Side-chain replacements in a minibinder against dihydrofolate reductase

Target, dihydrofolate reductase: MFISMWAQDKNGLIGKDGLLPWRLPNDMRFFREHTMDKILVMGRKTYEGMGKLSLPYRHIIVLTTQKDFKVEKNAEVLHSIDELLAYAKDIPEDIYVSGGSRIFQALLPETKIIWRTLIDAEFEGDTFIGEIDFTSFELVEEHEGIVNQENQYPHRFQKWQKMSKVV

Starting minibinder: MRREYSPEEDREIEISDLALEALIVDQLAGEDDGIRRAFVARLERRYGPDAPAVLRRILEELEPSVGMVAVIRRVLAR

All structures and outcomes here came from computational prediction, and none was measured in an experiment.

1. E21->S/Q27->F/L28->R was predicted to be very harmful. In the parent, binder E21 formed a salt bridge with target R23, binder Q27 hydrogen-bonded to the backbone of target K16 and L20, and binder L28 lay against target P21, W22 and R23. The variant could not be placed reliably, so its contacts offered no explanation.

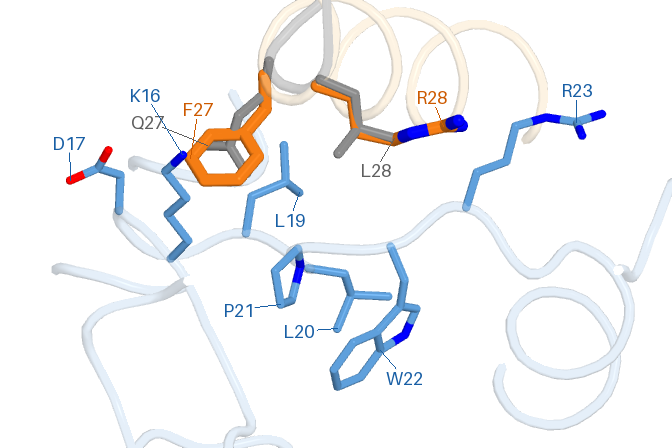
Q27->F/L28->R overlaid on the parent's pose near target K16 and L20 to R23, with old side chains gray, new ones orange and target residues blue. Throughout, dashed lines are the polar contacts of just the one model drawn; some don't hold up in repeat predictions, and the text doesn't count them.

2. Y5->Q/L20->Q/L28->A ranked far worse. Binder positions 5 and 28 lost their hold on the target, including the tyrosine's hydrogen bond to target D37. Glutamine at binder position 20 still met target M28 and L53 but no longer M50. A polar amide probably suited this oily patch poorly, although any of the replacements could have contributed.

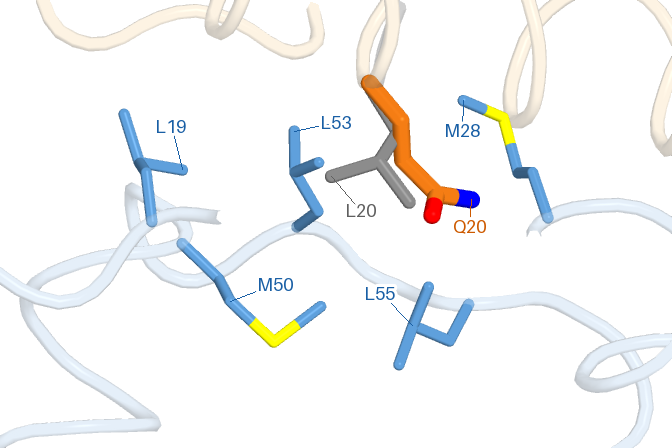
L20->Q beside target M28, M50 and L53.

3. With I13->A/R42->E/E61->L, the modelled interaction got stronger. Binder R42 had paired with target E150 while sitting near the like-charged target R23. Glutamate reversed this, pairing with R23 and sitting near E150. Binder A13 kept contact with target R32 and M36 but not Y57, and binder L61 only grazed target L53. The charge reversal was a plausible cause but was not isolated. This variant became the parent.

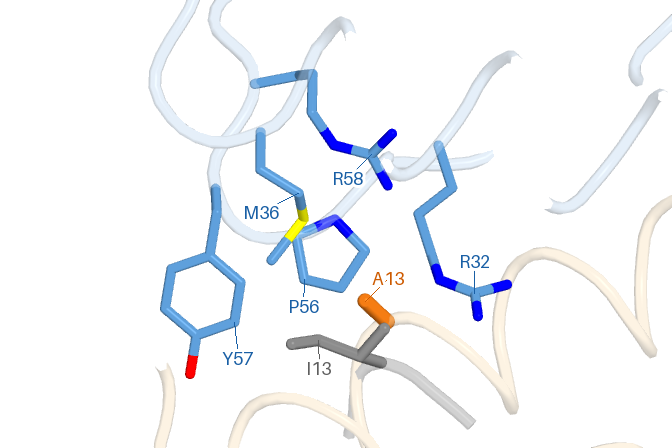
I13->A beside target R32, M36 and Y57.

4. V66->P was predicted to strengthen binding. Neither residue, in the binder's fourth helix, made lasting contact with the target, though binder L62 now reached target L53. Proline restricts the backbone and may have repositioned the preceding loop, an indirect effect that the contacts could not confirm. P66 was carried forward.

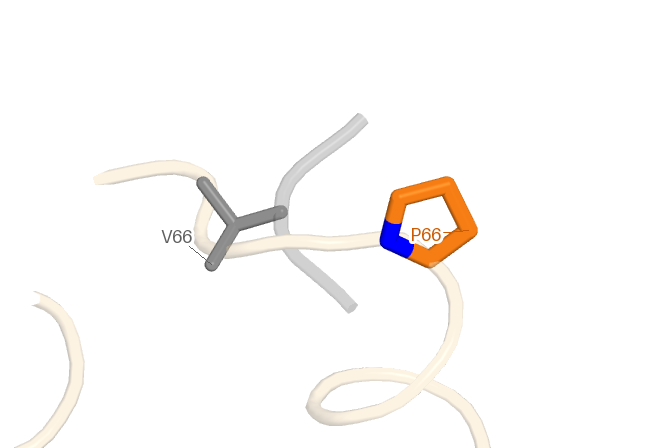
V66->P with the old binder overlaid on the new pose and no target residue near enough to draw.

5. E12->K/V54->I/R57->E was expected to be a much weaker binder. Binder K12 touched target P56, as the glutamate had, and added Y57. Positions 54 and 57, in the binder's third helix, stayed off the target. Binder L62 lost target L53, but other contacts formed, leaving so large a drop unexplained.

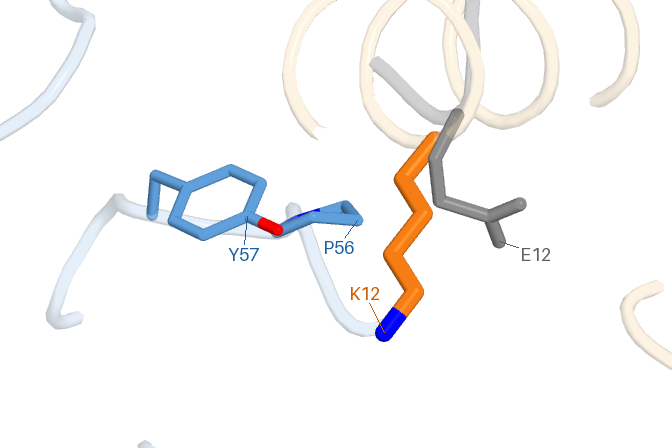
E12->K beside target P56 and Y57.

6. A13->W/E42->F/L62->E was predicted to weaken binding greatly. Binder W13 extended beyond target R32 and M36 to Y57 and R58, binder F42 gave up the salt bridge to target R23, and binder E62 put a charge against target L53. The whole binder shifted, perhaps because the bulky tryptophan needed more room than the site offered.

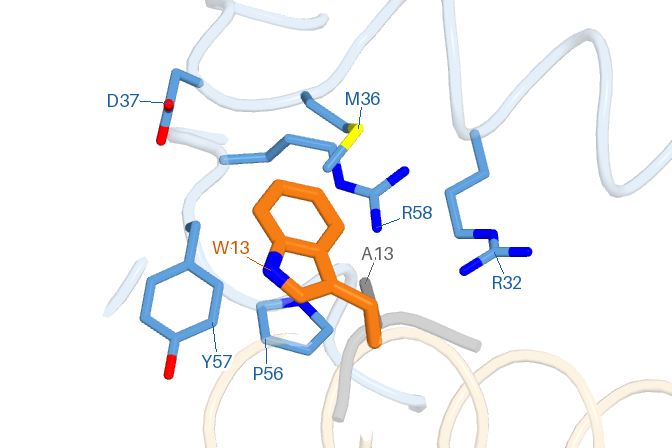
A13->W among target R32, M36, Y57 and R58.

7. R2->Y/Q27->N/F39->M ranked far below the parent. Binder Q27 had touched target K16 and L19 and hydrogen-bonded to the backbone of target L20. In a shifted pose, the shorter asparagine lay by target P25 and M28 instead. Binder positions 2 and 39 also lost target E33 and R23, respectively. Glutamine's reach may have mattered, but its loss was not tested alone.

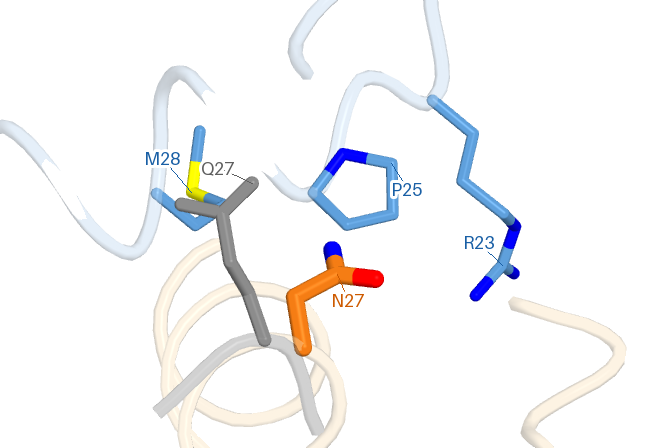
Q27->N near target R23, P25 and M28, with the old binder overlaid on the new pose.

8. S16->T/E31->D/R46->V was predicted to be helpful. Binder S16 had touched only target P56, whereas threonine, with its extra methyl group, also reached target L53 and L55. Binder D31 stayed off the target and V46 merely brushed target E150. Better filling of the nonpolar patch was the likeliest explanation, though unproven. All three replacements passed into the new parent.

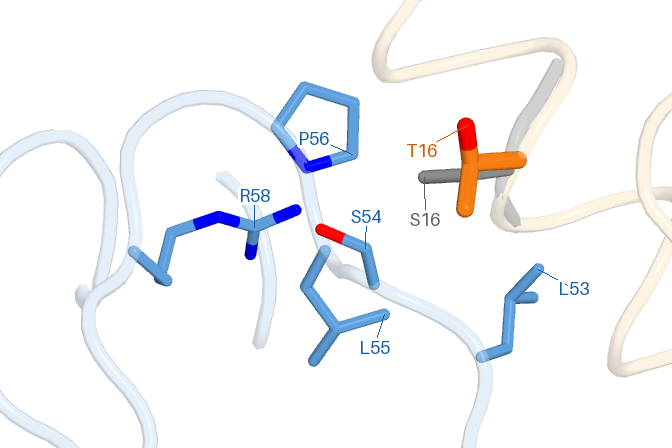
S16->T against target L53, L55 and P56.

9. For L20->W/L23->F/R45->N, the modelled interaction got weaker. Binder W20 kept the leucine's partners and added target F31 and L55, while binder F23 added target G49 and G51. However, binder I24 lost target L19 and R23, and binder N45 lacked the arginine's salt bridge to target E150. The rings may have crowded their neighbour away, so touching more residues did not mean a better fit.

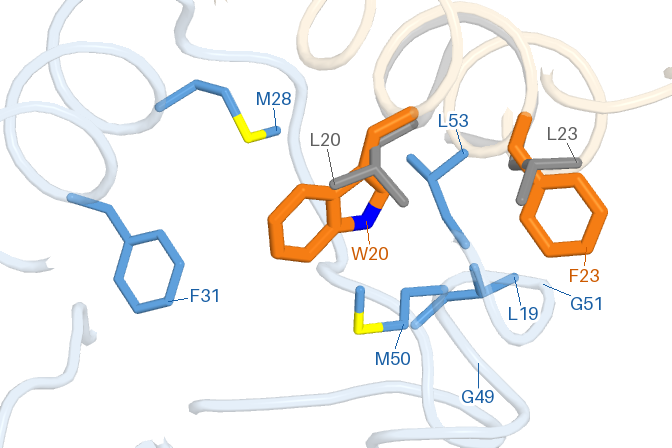
L20->W/L23->F among target L19, M28, F31, M50 and L53.

10. L20->E alone was predicted to be very harmful. Like the earlier glutamine, binder E20 stayed against target M28 and L53 but lost M50. Binder Q27 also lost its hydrogen bond to the target backbone. Shielding a carboxylate from water without a charged partner is costly, which suggested that this site needed a nonpolar side chain.

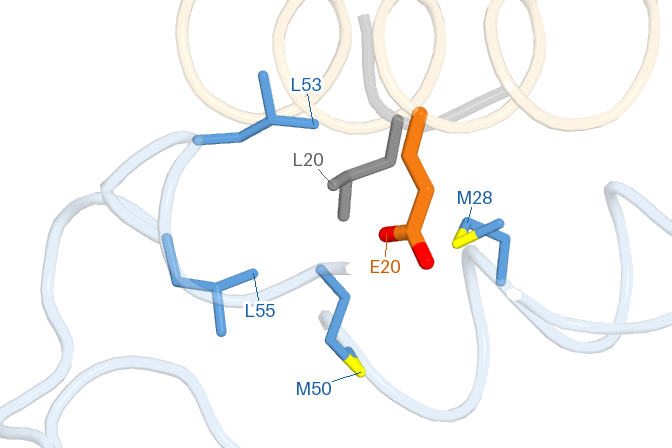
L20->E beside target M28, M50 and L53.

11. D17->E/L23->Y/L28->R ranked far worse. Binder E17 preserved the salt bridge to target R32, binder Y23 added target G51 to its contacts with L19 and M50, and binder position 28 remained peripheral. Nearby, binder L20, I24 and Q27 lost target L53, R23 and K16, respectively. The larger side chains may have unsettled the first helix despite the conserved charge pair.

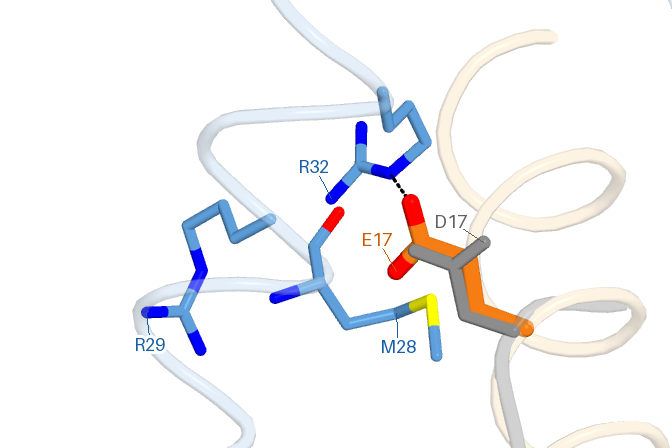
D17->E near target M28, R29 and R32.

12. R2->P/R3->K/D17->L was predicted to weaken binding sharply. Binder L17 gained target F31 but could not form the aspartate's salt bridge with target R32. Binder K3 did not sustain the arginine's salt bridge with target D37, and binder P2 lost a marginal contact with target E33. The added nonpolar contact apparently did not make up for the missing charge pairs.

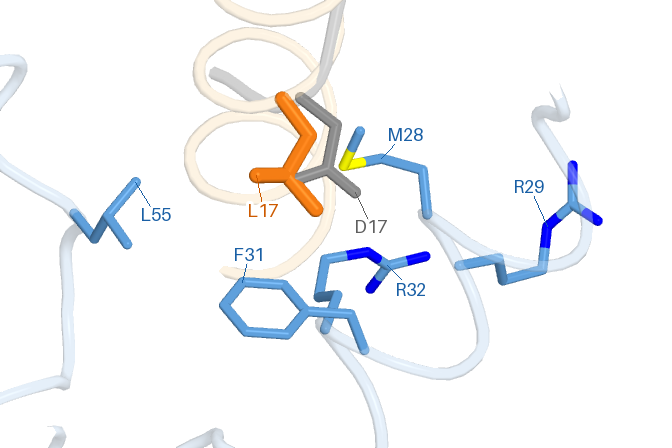
D17->L beside target M28, F31 and R32.

13. D17->H/Q27->E/L61->V was expected to bind far more weakly. Histidine removed the binder's negative charge opposite target R32, and glutamate at binder position 27 lacked the amide that could donate a hydrogen bond to the target backbone. Binder L61 had only skimmed target L53. No dependable pose emerged, so these explanations rested on the parent's structure.

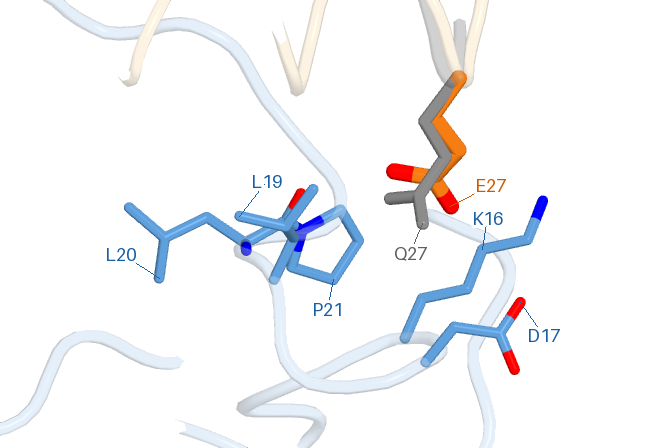
Q27->E overlaid on the parent's pose near target K16, L19 and L20.

14. R45->A was predicted to be harmless, ranking about level with the parent. Alanine, in the binder's second helix, removed a salt bridge to target E150. That pair evidently contributed little, which suggested that the drop in variant 9 came from the aromatic replacements. The parent kept R45.

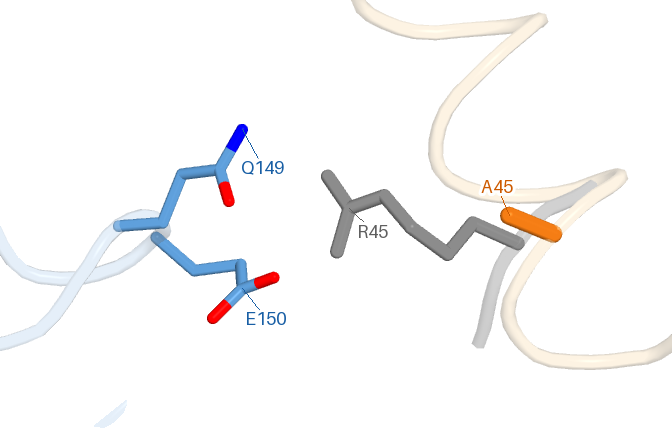
R45->A near target Q149 and E150.

15. With E14->D/V25->E/E42->Q, the modelled interaction became much weaker. Binder D14 and E25 made new salt bridges to target R32 and R23, respectively, while binder Q42 traded its salt bridge with R23 for a hydrogen bond. Both arginines already had acidic partners, so the additions may have been redundant, but the contacts did not account for the size of the loss.

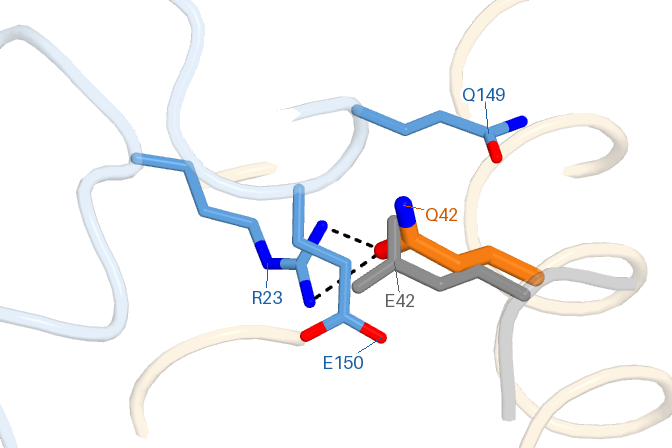
E42->Q near target R23, Q149 and E150.

16. A13->G left the ranking essentially unchanged. Binder A13 had rested against target R32 and M36, whereas glycine only grazed target R32 and P56. Neighbouring binder E12 gained a hydrogen bond to target Y57, possibly compensating. Position 13 seemed to need little side-chain bulk, and the parent kept its alanine.

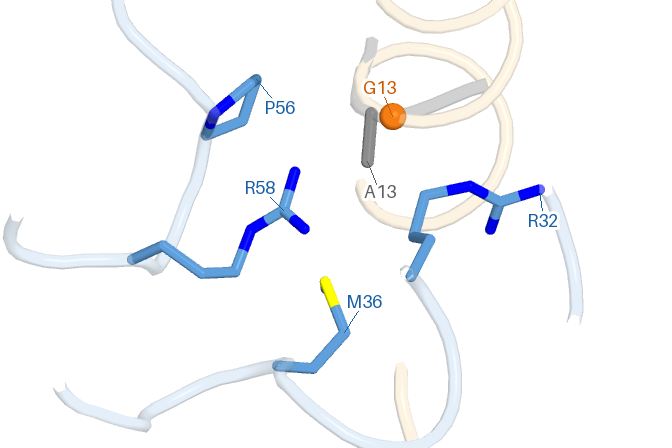
A13->G near target R32, M36 and P56.

The best design was variant 8, carrying I13->A/S16->T/E31->D/R42->E/R46->V/E61->L/V66->P. It ranked far better than the start and had a confidently predicted interface.

Final minibinder: MRREYSPEEDREAEITDLALEALIVDQLAGDDDGIRRAFVAELERVYGPDAPAVLRRILELLEPSPGMVAVIRRVLAR

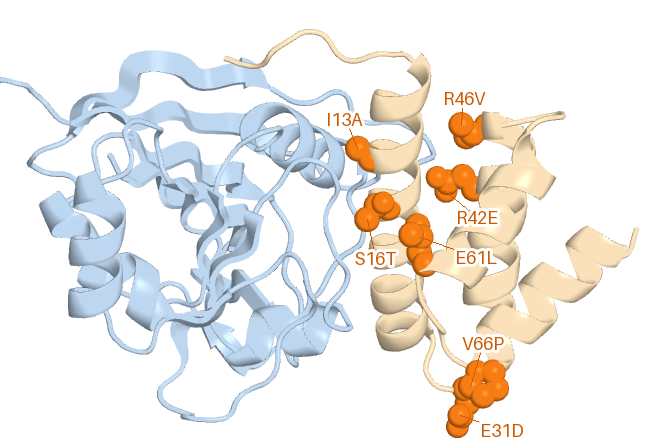
The final complex, with the target pale blue, the binder pale orange and side chains that differ from the start as orange spheres.

The predictions favored a binder whose first helix laid moderately sized side chains along the target's nonpolar surface. The clearest preference was for leucine at binder position 20, against target M28, M50 and L53. Around it, the best design had T16 against target L53, L55 and P56, L23 and I24 against target L19, and a small residue at position 13. Proline at binder position 66 helped without touching the target.

Polar contacts flanked this core: binder D17 with target R32, binder E21 and E42 with target R23, binder R3 and Y5 with target D37, and binder Q27 with the backbone of target L20. Every variant that replaced one of these ranked far worse, though always with other replacements present. The salt bridge from binder R45 to target E150 was dispensable.

Above all, the predictions argued against a charge at binder position 20. Less directly, they disfavored a polar amide there, aromatic bulk at positions 13, 20 and 23, and even conservative replacements of D17 or Q27.